The target was an LXG domain-containing protein from Lacticaseibacillus.

Target sequence: MQEQTYIYTINQYIERLLVFETVFKEYAHTCQNIDKGNCYASESLSRLKEYFSKNLIRFNTFVQTVSQLSAPNKYAVFNQHFIEALKEMQSGAIGTLRAIDDENVDHSRFEASVEKQAQARQRISSIFEYIGQPIY

Starting nanobody, numbered sequentially along the chain: QVQLQESGGGLVQPGGSLRLSCAASGSVSSFLLSGWYRQPPGKQREWVATIFANGGTAYADSVKGRFAISRDNAKNTVYLQMNDLKPEDTAVYYCNALMRGAASWGQGTQVTVSS

Modelled complex:
């Protein structure tokens, strides 16, 4: 695709990613509160998991959309690393979903999965060092 | 969380120069990606220039060689130096910045190039 279109598209996709990151952060925070009993009687881990599953489906669609971008050669290294970091974030998000079983939390798995998301977020920030670099 | 304010627009004759500024305030972190866009009268917003976290730059073909984007990290400000201005450069100019955890657009500044 043309450079102008790619730059505009990446800008829009980063804005969308920030919205998803807010959702992931809120999910982790709410999970912790419900698990500690710091919540309304109508709140449950099963309801939280169901709600988050819908957002994760939307995130999976977003990752597929980004994976189909045809980056100019100048941005190919950045584009590949961006896709890889999004897939790592996706894996972490799935892990936080699977850490909830019935009304119990596998804390070790949940914490490891949150850390994986944090590592992906750091990777996304750092890949801007590759942007504008040709493959060669 | 982050506010962007453009300044430096105005009326200028063809061949003239202007320097636009985009100052960030609020919960400001290092810029990952920032740039300038413009909306000419009766047209859609179009990309003008981008400066990346690594200091690299990219420009729309219509402004290459005439415009220069730069950044002062100490002031959290992005600049667009516009030289050899032409009537077709007449537009509202918007800055955009992506930072760690935030994205924002400015309100816009008018640039008019007319005899």
């Amino acid at each position: 695709m043309q450079e102008q279109t790619y730059i505009y598209t990446i800008n829009q996709y980063i804005e969308r990613l920030l919205v998803f990151e807010t959702v992931f952060k809120e999910y982790a925070h709410t999970c912790q509160n419900i698990d500690k009993g710091n919540c309304y009687a109508s709140e449950s881990l099963s309801r939280l998991k169901e709600y988050f599953s819908k957002n994760l489906i939307r995130f999976n669609t977003f990752v597929q959309t980004v994976s189909q971008l045809s980056a100019p050669n100048k941005y190919a290294v950045f584009n590949q690393h961006f896709i890889e970091a999004l897939k790592e974030m996706q894996s972490g998000a799935i892990g936080t979903l699977r850490a909830i079983d019935d009304e119990n939390v596998d804390h070790s798995r949940f914490e490891a999965s949150v850390e994986k998301q944090a590592q992906a977020r750091q990777r996304i920030s750092s890949i801007f060092e590759y942007i504008g670099q040709p493959i060669y | 969380q982050v506010q962007l304010q453009e300044s430096g627009g105005g009326l200028v004759q063809p061949g003239g120069s202007l320097r636009l500024s985009c100052a960030a305030s609020g919960s400001v972190s290092s810029f990952l990606l920032s740039g300038w866009y413009r909306q000419p009268p009766g047209k859609q917003r179009e990309w003008v220039a981008t400066i990346f976290a690594n200091g690299g730059t990219a420009y729309a073909d219509s402004v290459k060689g005439r415009f220069a984007i730069s950044r002062d990290n100490a002031k959290n400000t992005v600049y667009l130096q516009m030289n050899d201005l032409k009537p077709e450069d007449t537009a509202v100019y918007y800055c955009n910045a992506l930072m760690r955890g935030a994205a924002s657009w400015g309100q816009g500044t008018q640039v008019t190039v007319s005899s």

All structures and binding outcomes described here were predicted by computer, and none was measured in an assay.

The first variant carried A102G in the binder's CDR3, where the alanine had only grazed target L18. Against the starting design, A102G was predicted to win on binding, and it became the baseline. The glycine still only grazed L18, but contacts appeared elsewhere: binder R100 formed a salt bridge with target E21, binder L98 packed against target E15, and binder N54 hydrogen-bonded to the backbone of target F128. Glycine allows backbone angles that alanine disfavors, so it may have let the loop settle more comfortably.

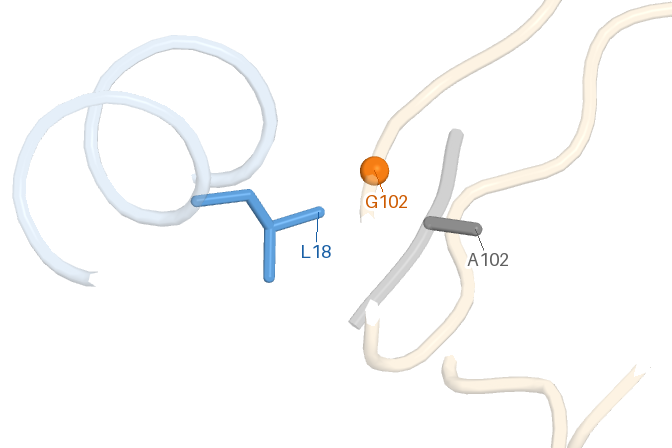
Close-up of A102G near target L18, with the old side chain in gray, the new one in orange and target residues in blue. Here and below, any dashes link polar atoms that lie close in one sampled model; the discussion ignores those that don't recur across predictions.

The next variant combined A58S in CDR2 with M99S in CDR3. A58 had lightly touched target E3, K74 and Y75, and M99 had brushed target L18. Placed in the baseline, the pair shifted predicted binding unfavorably. The nanobody adopted a different pose, with S58 hydrogen-bonded to target S125 and the backbone of residue 99 to target N11. These bonds belonged to a rearranged interface and apparently did not make up for the one abandoned.

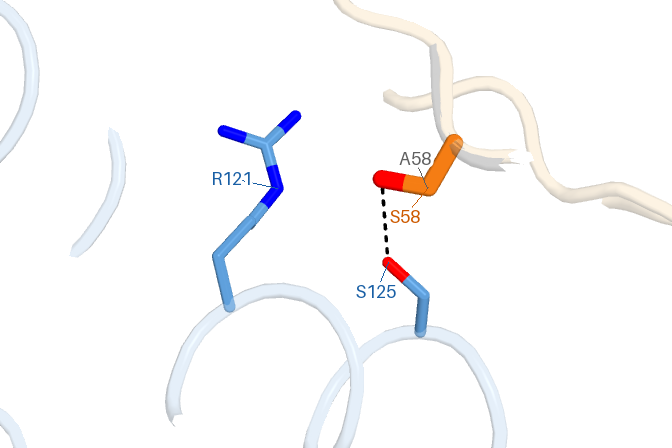
A58S with target R121 and S125, with the earlier binder laid onto the new pose.

A53S was tested alone, at a CDR2 alanine that packed against target F128. This variant was expected to bind far more weakly than the baseline, and no reliable pose emerged. Serine adds only a hydroxyl, but burying one against an aromatic ring without a hydrogen-bond partner is costly, which may explain so large an effect.

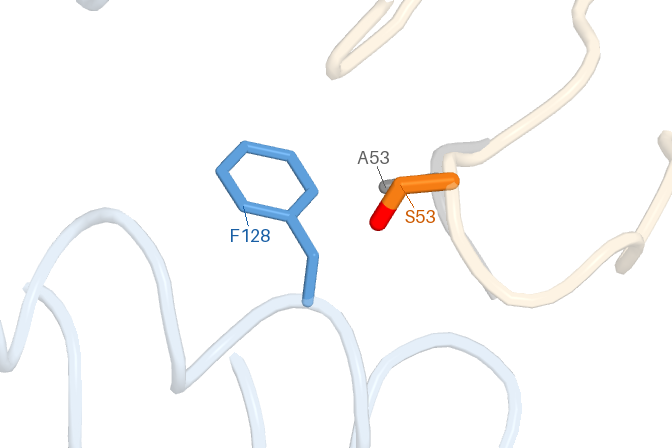
A53S beside target F128, with the variant laid onto the earlier design's pose.

L33F, N54Q, A58M and G102Y were introduced together. L33, in CDR1, had packed against target F128, while N54 had hydrogen-bonded to the target backbone at F128 and I131 and lain against F128 and E129. A58 and G102 had made only glancing contacts. With these substitutions in place, predicted binding fell sharply, and the model found no convincing pose. Every side chain had grown, so crowding was plausible, although no single substitution could be blamed.

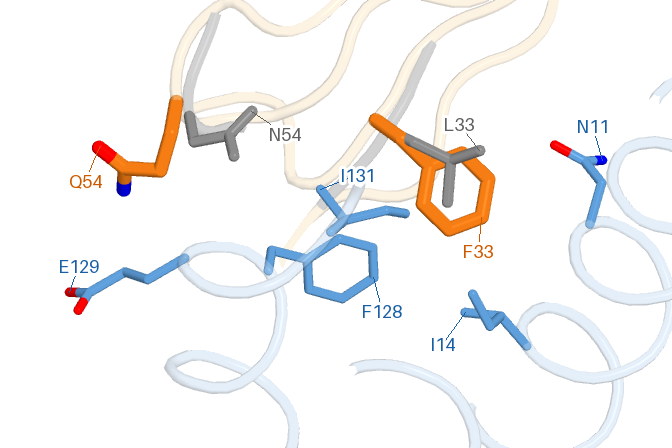
L33F and N54Q with target N11, I14, F128, E129 and I131, with the variant laid onto the earlier design's pose.

A103D replaced a CDR3 alanine that rested against target E15. Against the baseline, it was predicted to lose by a wide margin, again without a dependable pose. The likely reason was repulsion between the new aspartate and the target's glutamate, both negatively charged.

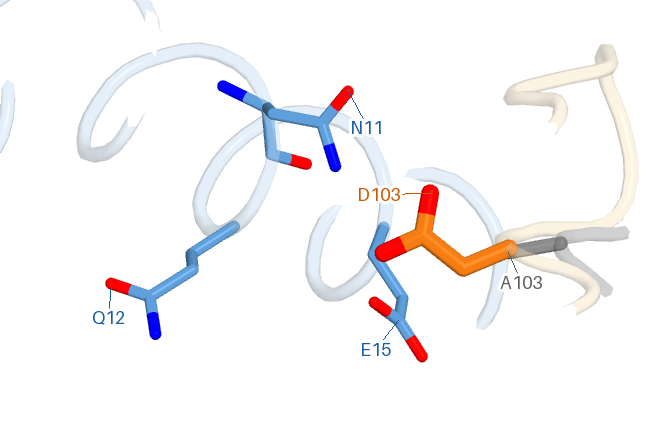
A103D near target N11, Q12 and E15, with the variant laid onto the earlier design's pose.

Another variant joined S30R, A53S, A58G and M99G. S30, in CDR1, had no persistent target contact, A53 packed against target F128, and A58 and M99 touched the target only lightly. In the baseline, this set moved computed binding in the unfavorable direction. The pose changed: S53 now grazed target L18, G58 grazed target S125, and the backbone of G99 hydrogen-bonded to target N11, while R30 found no steady partner. A53S may have contributed, although the loss was smaller than with that substitution alone.

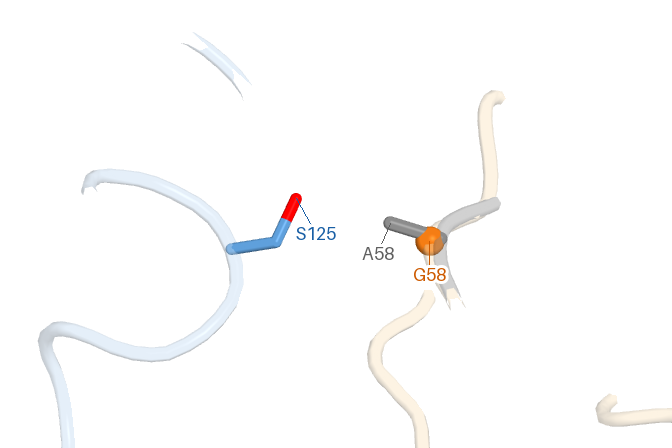
A58G with target S125, with the earlier binder laid onto the new pose.

G101S and A103G were then paired in CDR3. G101 had made no lasting contact, and A103 had packed against target E15. The variant was expected to bind more strongly than the baseline, and it became the new baseline. S101 remained clear of the target, and G103 only skimmed target E15 and L18. These contacts did not explain the gain. A change in the loop's preferred shape was one possibility.

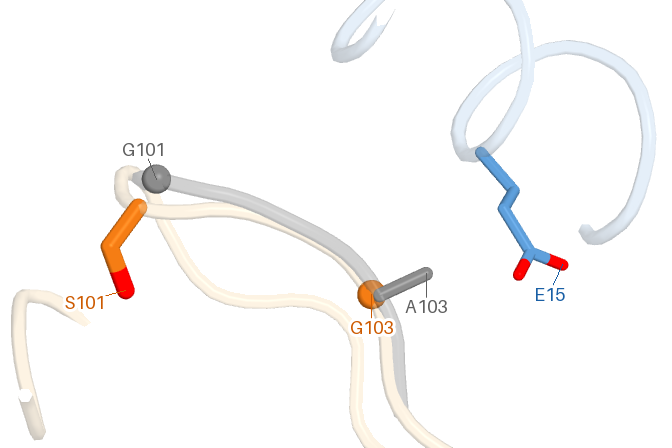
A103G and G101S, shown with target E15.

L33I was combined with A53S. In this baseline, L33 packed against target I14 and F128, and A53 against F128. With both in place, predicted binding dropped steeply. I33 kept the leucine's partners, but the pose changed, and S53 left F128 to hydrogen-bond with target N11 and E15. Since A53S alone had caused a large loss, the serine was the likelier culprit.

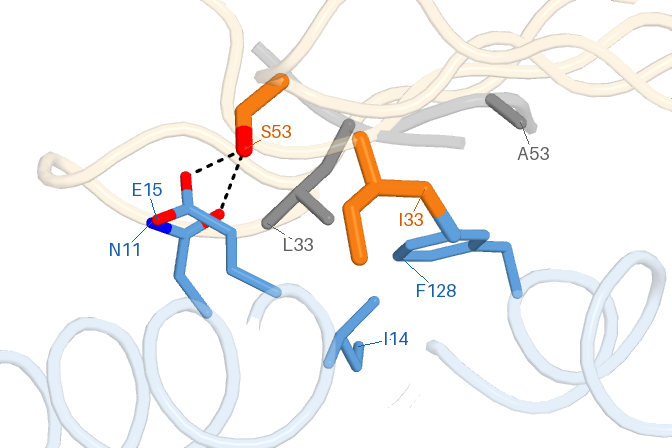
L33I and A53S with target N11, I14, E15 and F128.

S30R and S34T changed two CDR1 serines, neither of which had steadily touched the target. Against the baseline, the pair was predicted to lose on binding. R30 formed a salt bridge with target E129, and binder N54 gained a hydrogen bond to that residue's backbone, while T34 made no steady contact. However, binder L32 lost its packing against target S125, and binder L33 came away from target I14 and F128. The polar gains seemingly did not repay the lost packing.

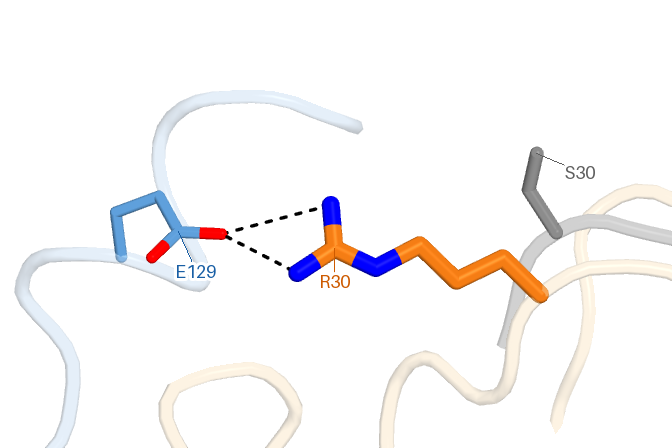
S30R, shown with target E129.

L32R, T50I, A53P and R100K spanned all three CDRs. L32 had packed against target S125 and F128, T50 had grazed target I7, and A53 had rested on F128. R100 had formed a salt bridge with target E21 and hydrogen bonds to target S125 and the R121 backbone. Together the substitutions shifted modelled binding very unfavorably, leaving no trustworthy pose. Lysine keeps arginine's charge but cannot bridge as many partners, and a charge at position 32 may have suited F128 poorly. Neither effect was isolated.

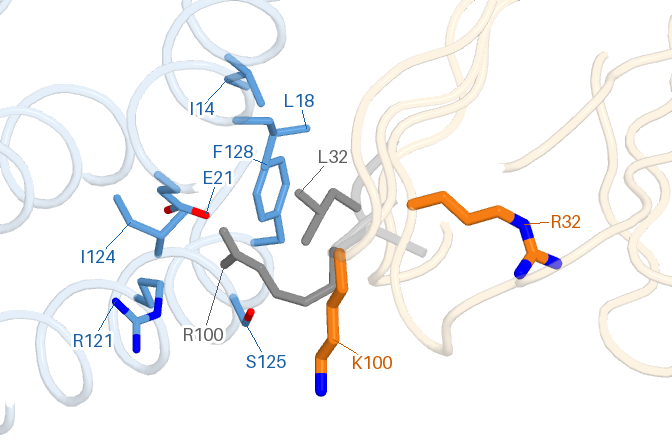
R100K and L32R with target I14, L18, E21, R121, I124, S125 and F128, with the variant laid onto the earlier design's pose.

S30R, L32Y, L33I and G56A were tested as a group. S30 and the CDR2 residue G56 had no steady contacts, L32 packed against target S125 and F128, and L33 against target I14 and F128. This variant was expected to show stronger binding than the baseline, and all its substitutions were carried forward.

R30 formed a salt bridge with target E129 and a hydrogen bond to the S125 backbone. Y32 kept the leucine's packing and added a hydrogen bond to S125, I33 lay against target N11 and F128, and A56 reached target I131. Binder T50, N54 and T57 gained contacts with target I7, E129 and the K74 backbone, respectively, while binder Y37 and N96 lost theirs with target Y8 and N11. The group probably benefited from adding polar bonds while keeping F128 covered.

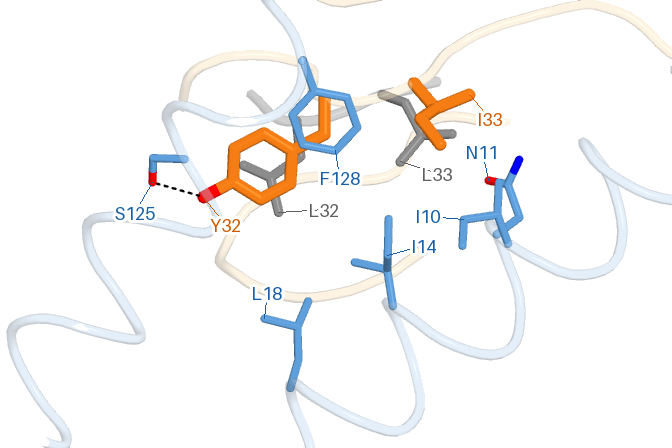
L32Y and L33I with target I10, N11, I14, L18, S125 and F128.

I33V and A53P altered two residues that packed against target F128, with I33 also contacting target N11. With these in place, computed binding fell. In the altered pose, V33 retained only F128, and P53 moved onto target I14 and E15. Valine's shorter reach or proline's constraint on the backbone could have disturbed the fit.

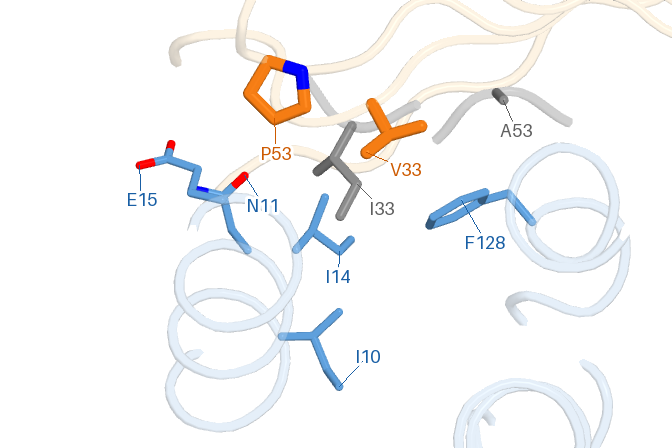
I33V and A53P with target I10, N11, I14, E15 and F128.

Y32T, Y59D, L98V and R100K came next. Y32 had engaged target S125 and F128, Y59 in CDR2 had grazed target E3, and L98 had packed against target N11, I14 and E15. R100 had contacted target L18, E21, R121 and S125. Against the baseline, the variant was predicted to lose heavily. The nanobody repositioned, with T32 on target S125 and E129, the backbone of D59 bonded to target Q4, and V98 on target L18, S125 and F128. K100 offered only a backbone hydrogen bond to S125. Losing both the E21 salt bridge and the tyrosine's packing on F128 probably contributed.

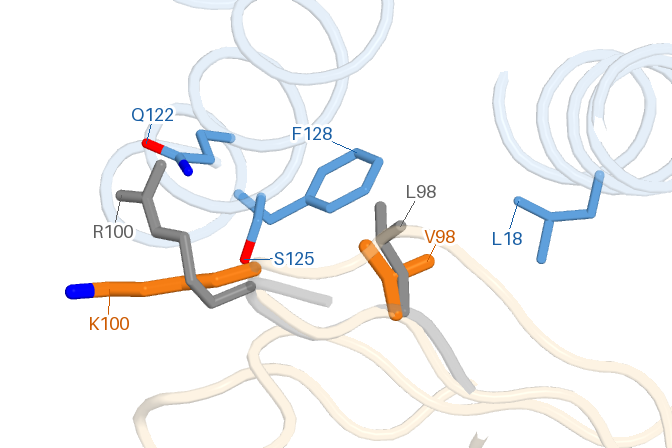
R100K and L98V with target L18, Q122, S125 and F128, with the earlier binder laid onto the new pose.

Y32T was also paired with N54K. Y32 had hydrogen-bonded to target S125 and packed against it and F128, and N54 had gripped the target backbone at F128 and I131. The pair shifted predicted binding strongly for the worse, and the pose changed. T32 kept S125 but lost F128, while K54 merely brushed target E129. Lysine's charge seemed a poor replacement for a short amide that matched the target backbone.

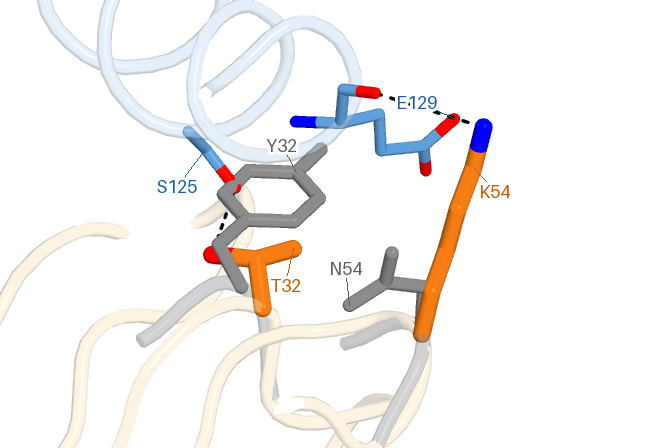
Y32T and N54K with target S125 and E129, with the earlier binder laid onto the new pose.

V28I and M99G were combined with the reversions R30S and Y32L. V28, in CDR1, had no steady contact, and M99 grazed target L18. R30 had engaged target S125 and E129, and Y32 target S125 and F128. This variant was expected to bind more weakly than the baseline. I28 and G99 changed little in their own contacts, but S30 lost the arginine's bonds, and L32 kept its packing without the hydrogen bond. Binder F52 gained target F128, whereas binder T50 lost target I7, and binder R100 lost target L18 and R121. The result was consistent with a useful role for R30 and Y32, without proving either.

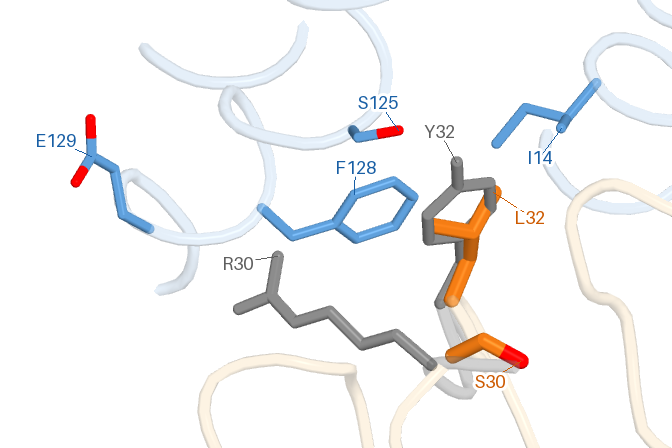
Y32L and R30S with target I14, S125, F128 and E129.

The best design therefore carried S30R, L32Y, L33I, G56A, G101S, A102G and A103G. It had a confidently modelled interface and was predicted to bind far better than the starting nanobody.

Final sequence: QVQLQESGGGLVQPGGSLRLSCAASGSVSRFYISGWYRQPPGKQREWVATIFANGATAYADSVKGRFAISRDNAKNTVYLQMNDLKPEDTAVYYCNALMRSGGSWGQGTQVTVSS

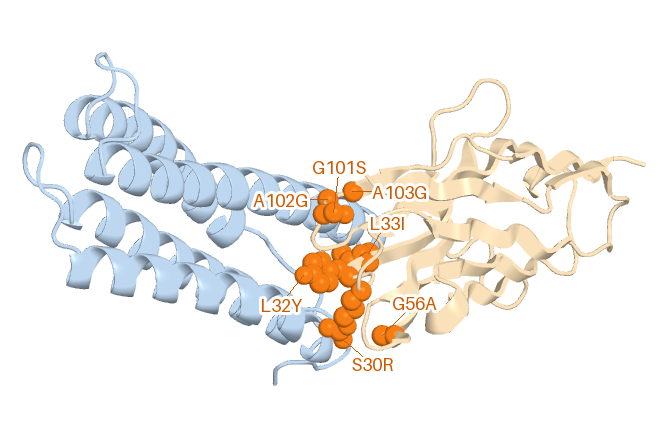
The final complex, with the target in pale blue, the binder in pale orange and side chains that differ from the start as orange spheres.

For this target, the predictions favored close, largely nonpolar packing around its F128, supplied by binder Y32, I33 and A53. Binder W47, T50, F52 and A56 covered the patch formed by target I7, Y75 and I131, and binder L98 lay against target N11, I14 and E15. The favored polar partners were arginines at binder positions 30 and 100, facing target E129 and E21, a tyrosine hydroxyl group at 32 near target S125, and asparagine at 54 for the target backbone. Glycine suited binder positions 102 and 103, with the backbone of 103 hydrogen-bonding to target E15 in the final model.

The predictions most clearly disfavored serine at binder position 53 and aspartate at 103. Proline at 53, threonine at 32, longer side chains at 54 and lysine at 100 also fared poorly, though only in combinations. New hydrogen bonds or salt bridges brought no predicted gain when the pose changed or packing against target F128 was given up.